Researcher: The target is a DUF1876 domain-containing protein from Mycobacteriaceae: MSAAGYAVPLPPGADPKHADAWEVVNGVPVRLVWSHPLLPAGAGVDVRVVCTQAGDGHVLTEEPPEVYWDDEAGHSPAVARQVAKALIEAADLADQWASRQLRLVQGGA

The starting binder is a nanobody, numbered sequentially along its chain: QLQLVESGGGLVQAGGSMRLSCAASRNVRYFATGWHRQAPGKQRELVAKIRLQSTDYADSVKGRFTISRDNTKNTVYLQMNSLKVEDTAVYYCAAYTELFDKDYWGQGTQVTVSS

Modeller: Every structure and effect here comes from a computed prediction of the interface, not from measurement.

Researcher: The first round is R29→V/Q53→A. Binder R29, in CDR1, rests against target E63, while Q53, in CDR2, touches target V25 and makes a backbone hydrogen bond to E23. Is the variant predicted to bind worse than the start?

Modeller: No, it is about equivalent, so the start stays. Both smaller side chains only graze those partners, and the binder loses links to target D70 and Y68. Neither long side chain seems essential.

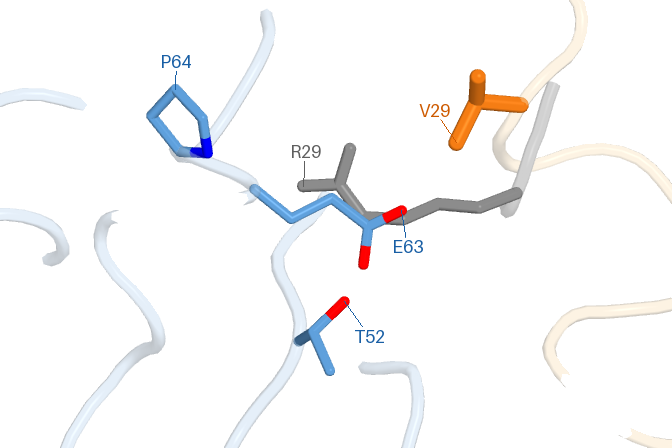
R29→V beside target T52, E63 and P64, with the old side chain gray, the new one orange and target residues blue. Each close-up shows one of several predicted models, with close polar atoms joined by dashes; some don't hold up in repeat predictions, and the text doesn't count them.

Researcher: Does R29→D alone, at that contact with target E63, compromise predicted recognition?

Modeller: Yes, recognition is compromised, and the replacement is dropped. No reliable pose emerges, but aspartate may be repelled by the glutamate, as neutral valine would not be.

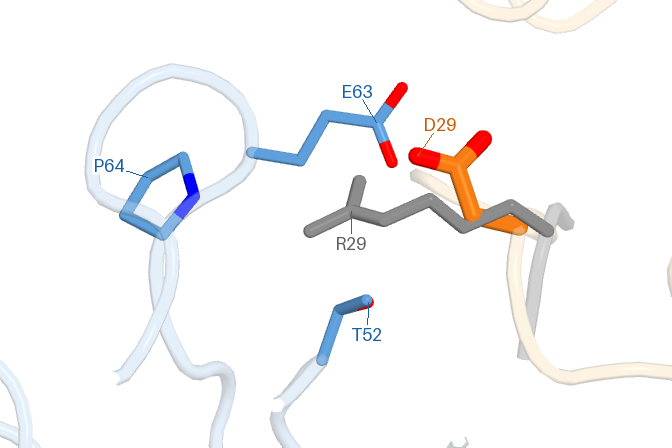
R29→D laid onto the earlier design's pose, with target T52, E63 and P64.

Researcher: Next is F31→G/L99→Y. Binder F31, in CDR1, lies against target W34 and Y68, and L99, in CDR3, against target H18, W34 and R48. Would binding be unaffected?

Modeller: No, predicted binding drops, and neither is kept. The geometry is uncertain. Glycine may sacrifice aromatic packing, though this round cannot separate the two changes.

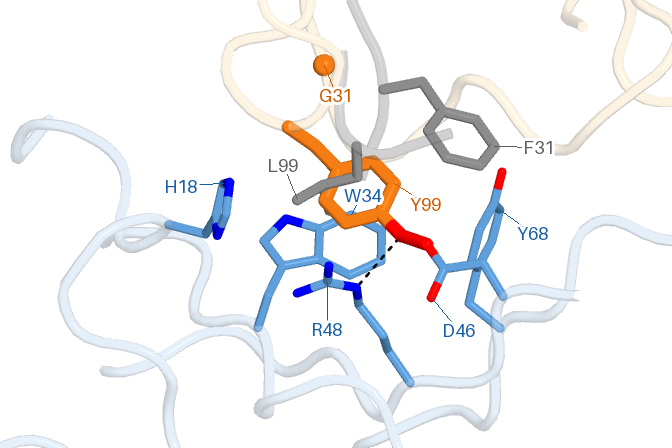
F31→G/L99→Y with target H18, W34, D46, R48 and Y68.

Researcher: Binder Y30, in CDR1, contacts target L32, V50, C51 and E66 and hydrogen-bonds to the P64 backbone. R51, in CDR2, forms a salt bridge with target D20. Is Y30→L/R51→H worse at binding than the best design so far?

Modeller: No, it is predicted to be equivalent, and the start remains. Without a dependable pose, I cannot say what replaces those contacts.

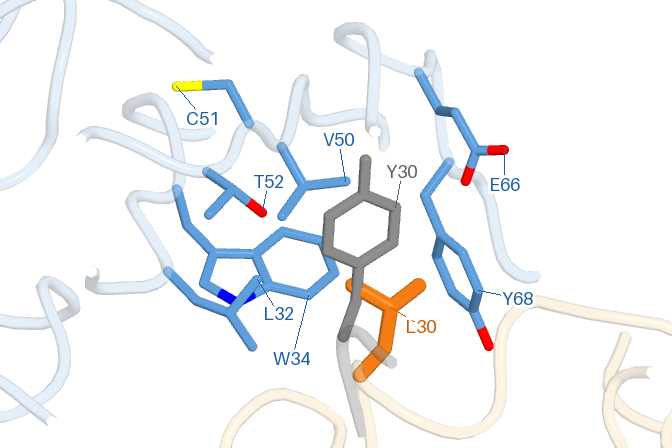
Y30→L with target L32, W34, V50, C51, T52, E66 and Y68.

Researcher: Does N27→H/L99→Y compromise recognition? Binder N27, in CDR1, only brushes target E66, and L99 meets target H18, W34 and R48.

Modeller: No, modelled recognition is essentially unaffected, and the pair is not adopted. Binder H27 stays marginal, while Y99 keeps leucine's partners and hydrogen-bonds to the target's H18 backbone. Binder Y30 shifts its hydrogen bond from target P64 to E66. Since tyrosine is tolerated here, F31→G becomes the likelier cause of the earlier drop.

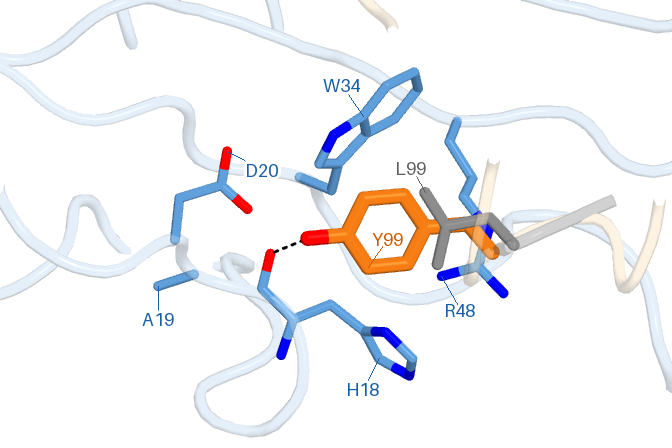
L99→Y with target H18, A19, D20, W34 and R48.

Researcher: Is it true that R29→G/L99→D, altering the contacts with target E63 and with H18, W34 and R48, would leave binding unaffected?

Modeller: No, binding is expected to drop, so both are discarded. There is no trustworthy pose. Glycine may loosen CDR1, or a charge may sit poorly against target W34.

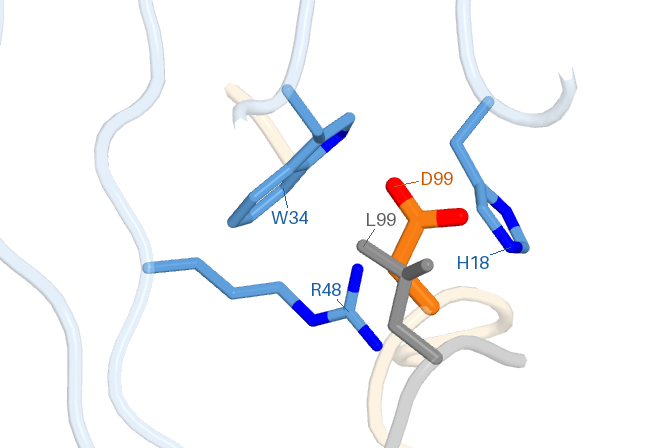
L99→D with target H18, W34 and R48.

Researcher: R51→P removes the binder's charged partner for target D20. Is that variant worse at binding?

Modeller: No, it computes as equivalent, and arginine stays. The binder's placement is unresolved, but the result suggests that this salt bridge is dispensable.

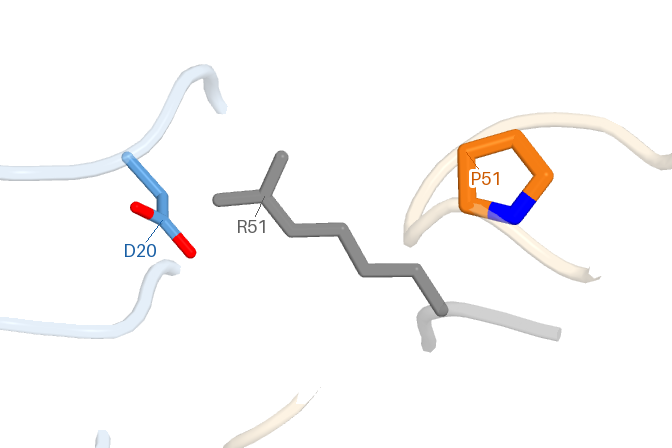
R51→P with target D20.

Researcher: Binder F31 touches target W34 and Y68, and binder Y104, in CDR3, hydrogen-bonds to that same Y68. Does F31→Y/Y104→N compromise recognition?

Modeller: Yes, predicted recognition suffers, and neither is retained. No clear pose is available. Other variants lose the Y104 bond without penalty, so I suspect the added hydroxyl at binder position 31, though it is not tested alone.

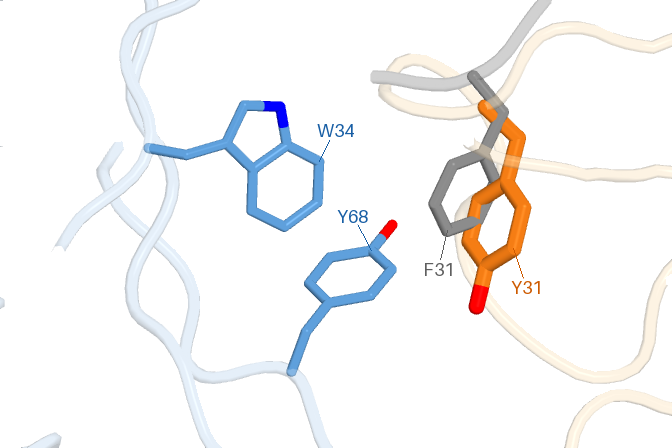
F31→Y with target W34 and Y68.

Researcher: Would R29→F/L99→K leave binding unaffected? Again, the old residues face target E63 and the H18, W34 and R48 patch.

Modeller: No, computed binding falls, so the start stands. The contacts cannot be placed reliably. Lysine could be repelled by target R48, or phenylalanine could suit the acidic E63 region poorly.

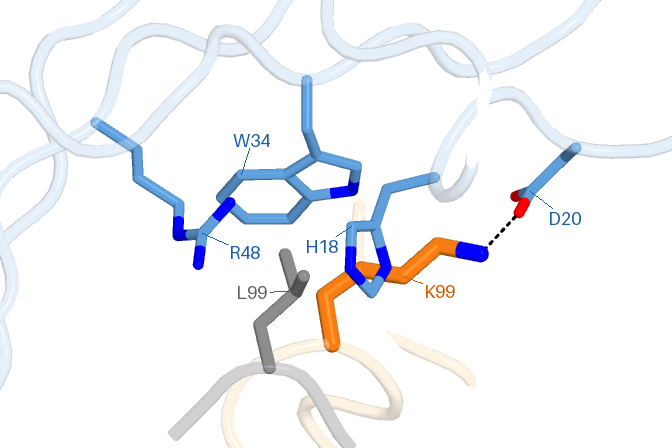
L99→K with target H18, D20, W34 and R48.

Researcher: Q53→L changes the binder residue that touches target V25 and bonds through backbone to E23. Does it bind worse than the best design so far?

Modeller: No, the prediction is about level, and glutamine stays. Leucine keeps the V25 contact but loses the bond, while binder R51 gains a salt bridge to target E23, perhaps compensating.

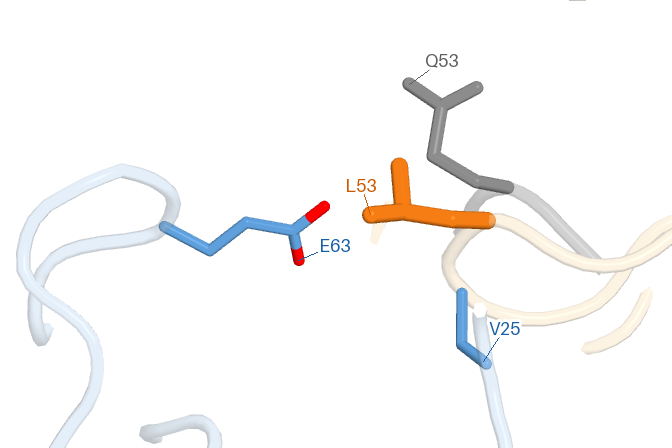
Q53→L with target V25 and E63, the old binder laid onto the new pose.

Researcher: Does L99→S compromise recognition, given leucine's packing against target H18, W34 and R48?

Modeller: No, predicted recognition is much the same, and serine is not taken up. The pose is too uncertain to explain why, but bulk seems optional here.

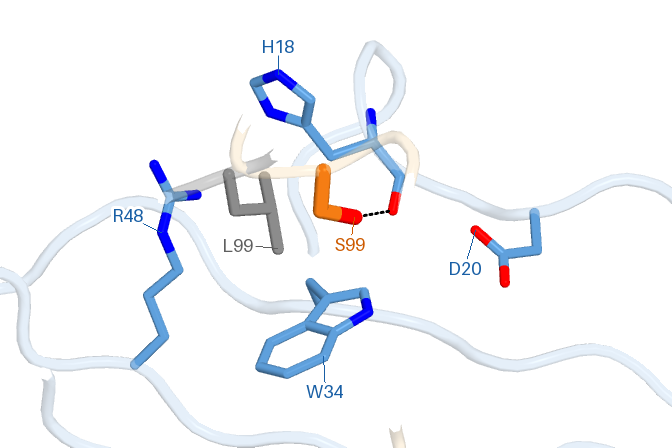
L99→S with target H18, D20, W34 and R48.

Researcher: Is it true that Y30→V would leave binding unaffected? The tyrosine reaches target L32, V50, C51, P64 and E66.

Modeller: Yes, essentially unaffected in the prediction, so tyrosine remains. Valine settles against target W34, V50 and Y68, and binder F100 gains contact with target D70. That alternative packing may offset the losses.

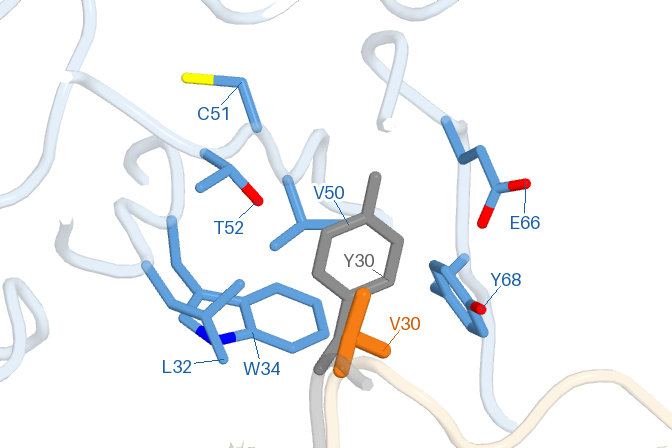
Y30→V with target L32, W34, V50, C51, T52, E66 and Y68.

Researcher: Is the L99→V variant, changed at the contact with target H18, W34 and R48, worse at binding?

Modeller: No, it is predicted to bind better and becomes the best design so far. Valine touches the same residues, so the contacts do not explain the gain. Its compact, branched shape may fit more neatly than leucine or tyrosine while offering nonpolar surface that serine lacks.

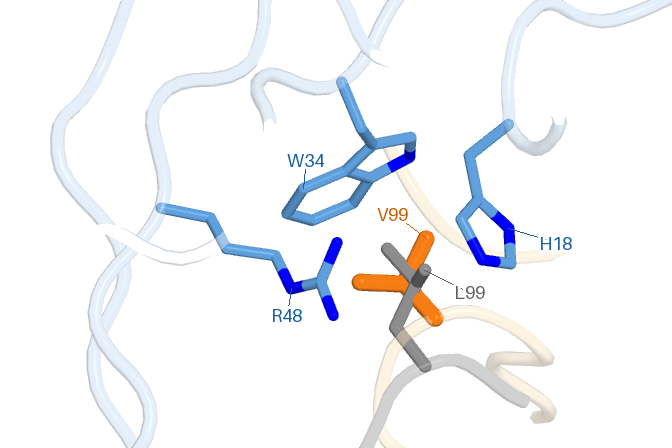
L99→V with target H18, W34 and R48.

Researcher: With V99 in place, binder Y30 contacts target L32, V50 and E66 and bonds to the P64 backbone. Does Y30→L compromise recognition?

Modeller: No, computed recognition is about unchanged, and tyrosine is kept. Leucine lies against target L32, V50 and Y68, while binder S54 loses its hydrogen bond to target E23. As with valine, nonpolar packing seems sufficient at position 30.

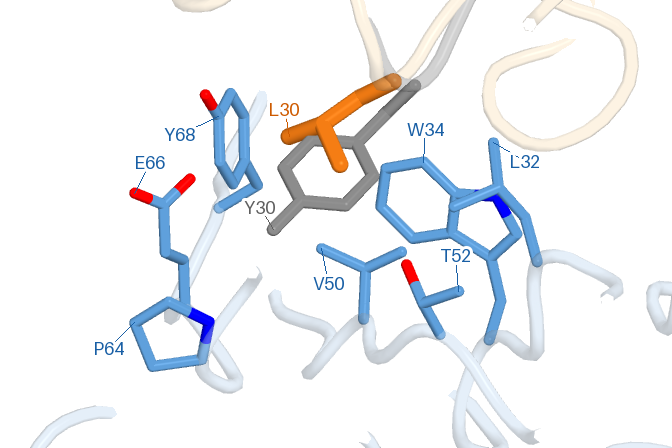
Y30→L with target L32, W34, V50, T52, P64, E66 and Y68.

Researcher: Binder R51 now forms salt bridges with target D20 and E23, while D103, in CDR3, has no lasting target contact. Would R51→K/D103→V leave binding unaffected?

Modeller: No, predicted binding rises, and both are carried forward. Lysine keeps the D20 bridge and touches target L32. Binder T97 gains contact with target W34 as binder F100 loses it, and binder E98 reaches target H18, though close to the like-charged D20. Lysine may fit better, or removing the aspartate may resettle CDR3; neither can take sole credit.

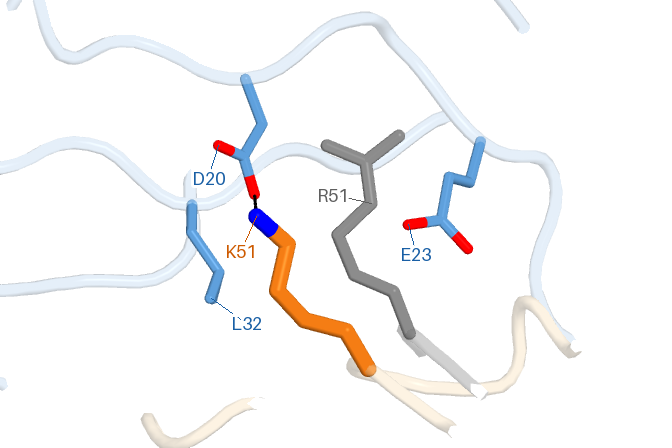
R51→K with target D20, E23 and L32.

Researcher: Binder V28, in CDR1, makes no consistent target contact, and T97, in CDR3, touches target W34. Is V28→I/T97→I worse at binding than the best design so far?

Modeller: No, it is predicted to be better, and both are kept. Binder I28 still has no stable partner, while I97 spans target W34 and Y68. Binder Q53 regains its backbone bond to target E23, and binder K102 its salt bridge to target D70, while binder E98 leaves target H18 and W34. Extra nonpolar surface against the aromatic pair is a plausible cause, though I28 could help indirectly.

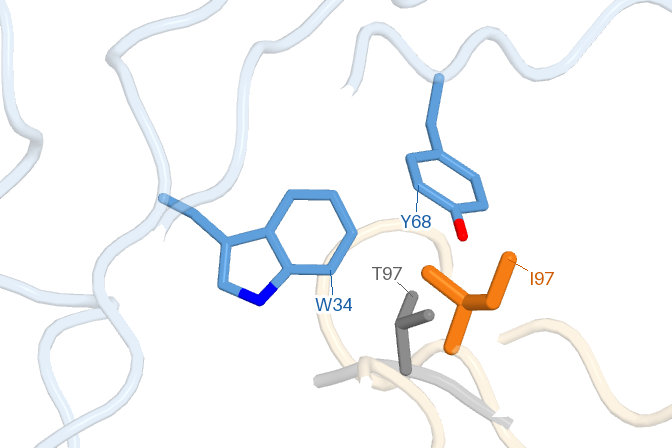
T97→I with target W34 and Y68.

Researcher: Which design is best overall?

Modeller: The one carrying V28→I/R51→K/T97→I/L99→V/D103→V. It is predicted to bind far better than the start, with moderate confidence in its interface: QLQLVESGGGLVQAGGSMRLSCAASRNIRYFATGWHRQAPGKQRELVAKIKLQSTDYADSVKGRFTISRDNTKNTVYLQMNSLKVEDTAVYYCAAYIEVFDKVYWGQGTQVTVSS

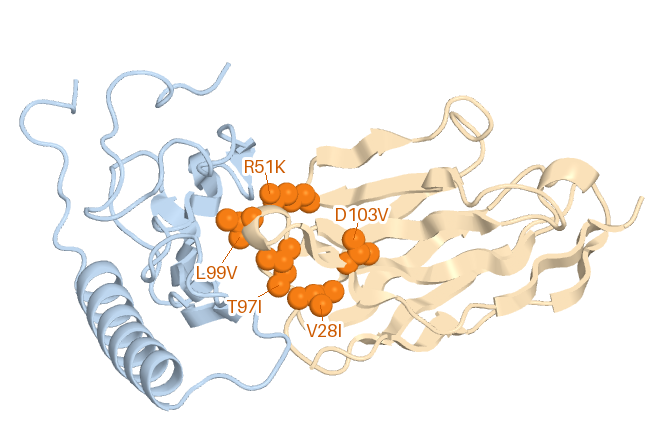
The whole final complex, with the target pale blue, the binder pale orange and side chains that differ from the start as orange spheres.

Researcher: What does this target want from a binder?

Modeller: The predictions favor nonpolar cover over target W34 and Y68, supplied by binder F31, I97, V99 and F100. Valine at 99 is the only gain isolated by a single replacement, and F100 is never varied. Binder position 30 covers target V50 and accepts tyrosine, leucine or valine.

Around that core, binder R29, K51 and K102 pair with target E66, D20 and D70, respectively, and binder Q53 and S54 hydrogen-bond to target E23. Positions 29, 51 and 53 nevertheless tolerate some uncharged alternatives.

The predictions disfavor aspartate at binder position 29. Less certainly, because the evidence comes from paired replacements, they also argue against glycine or phenylalanine at 29, glycine or tyrosine at 31, and either charge at 99.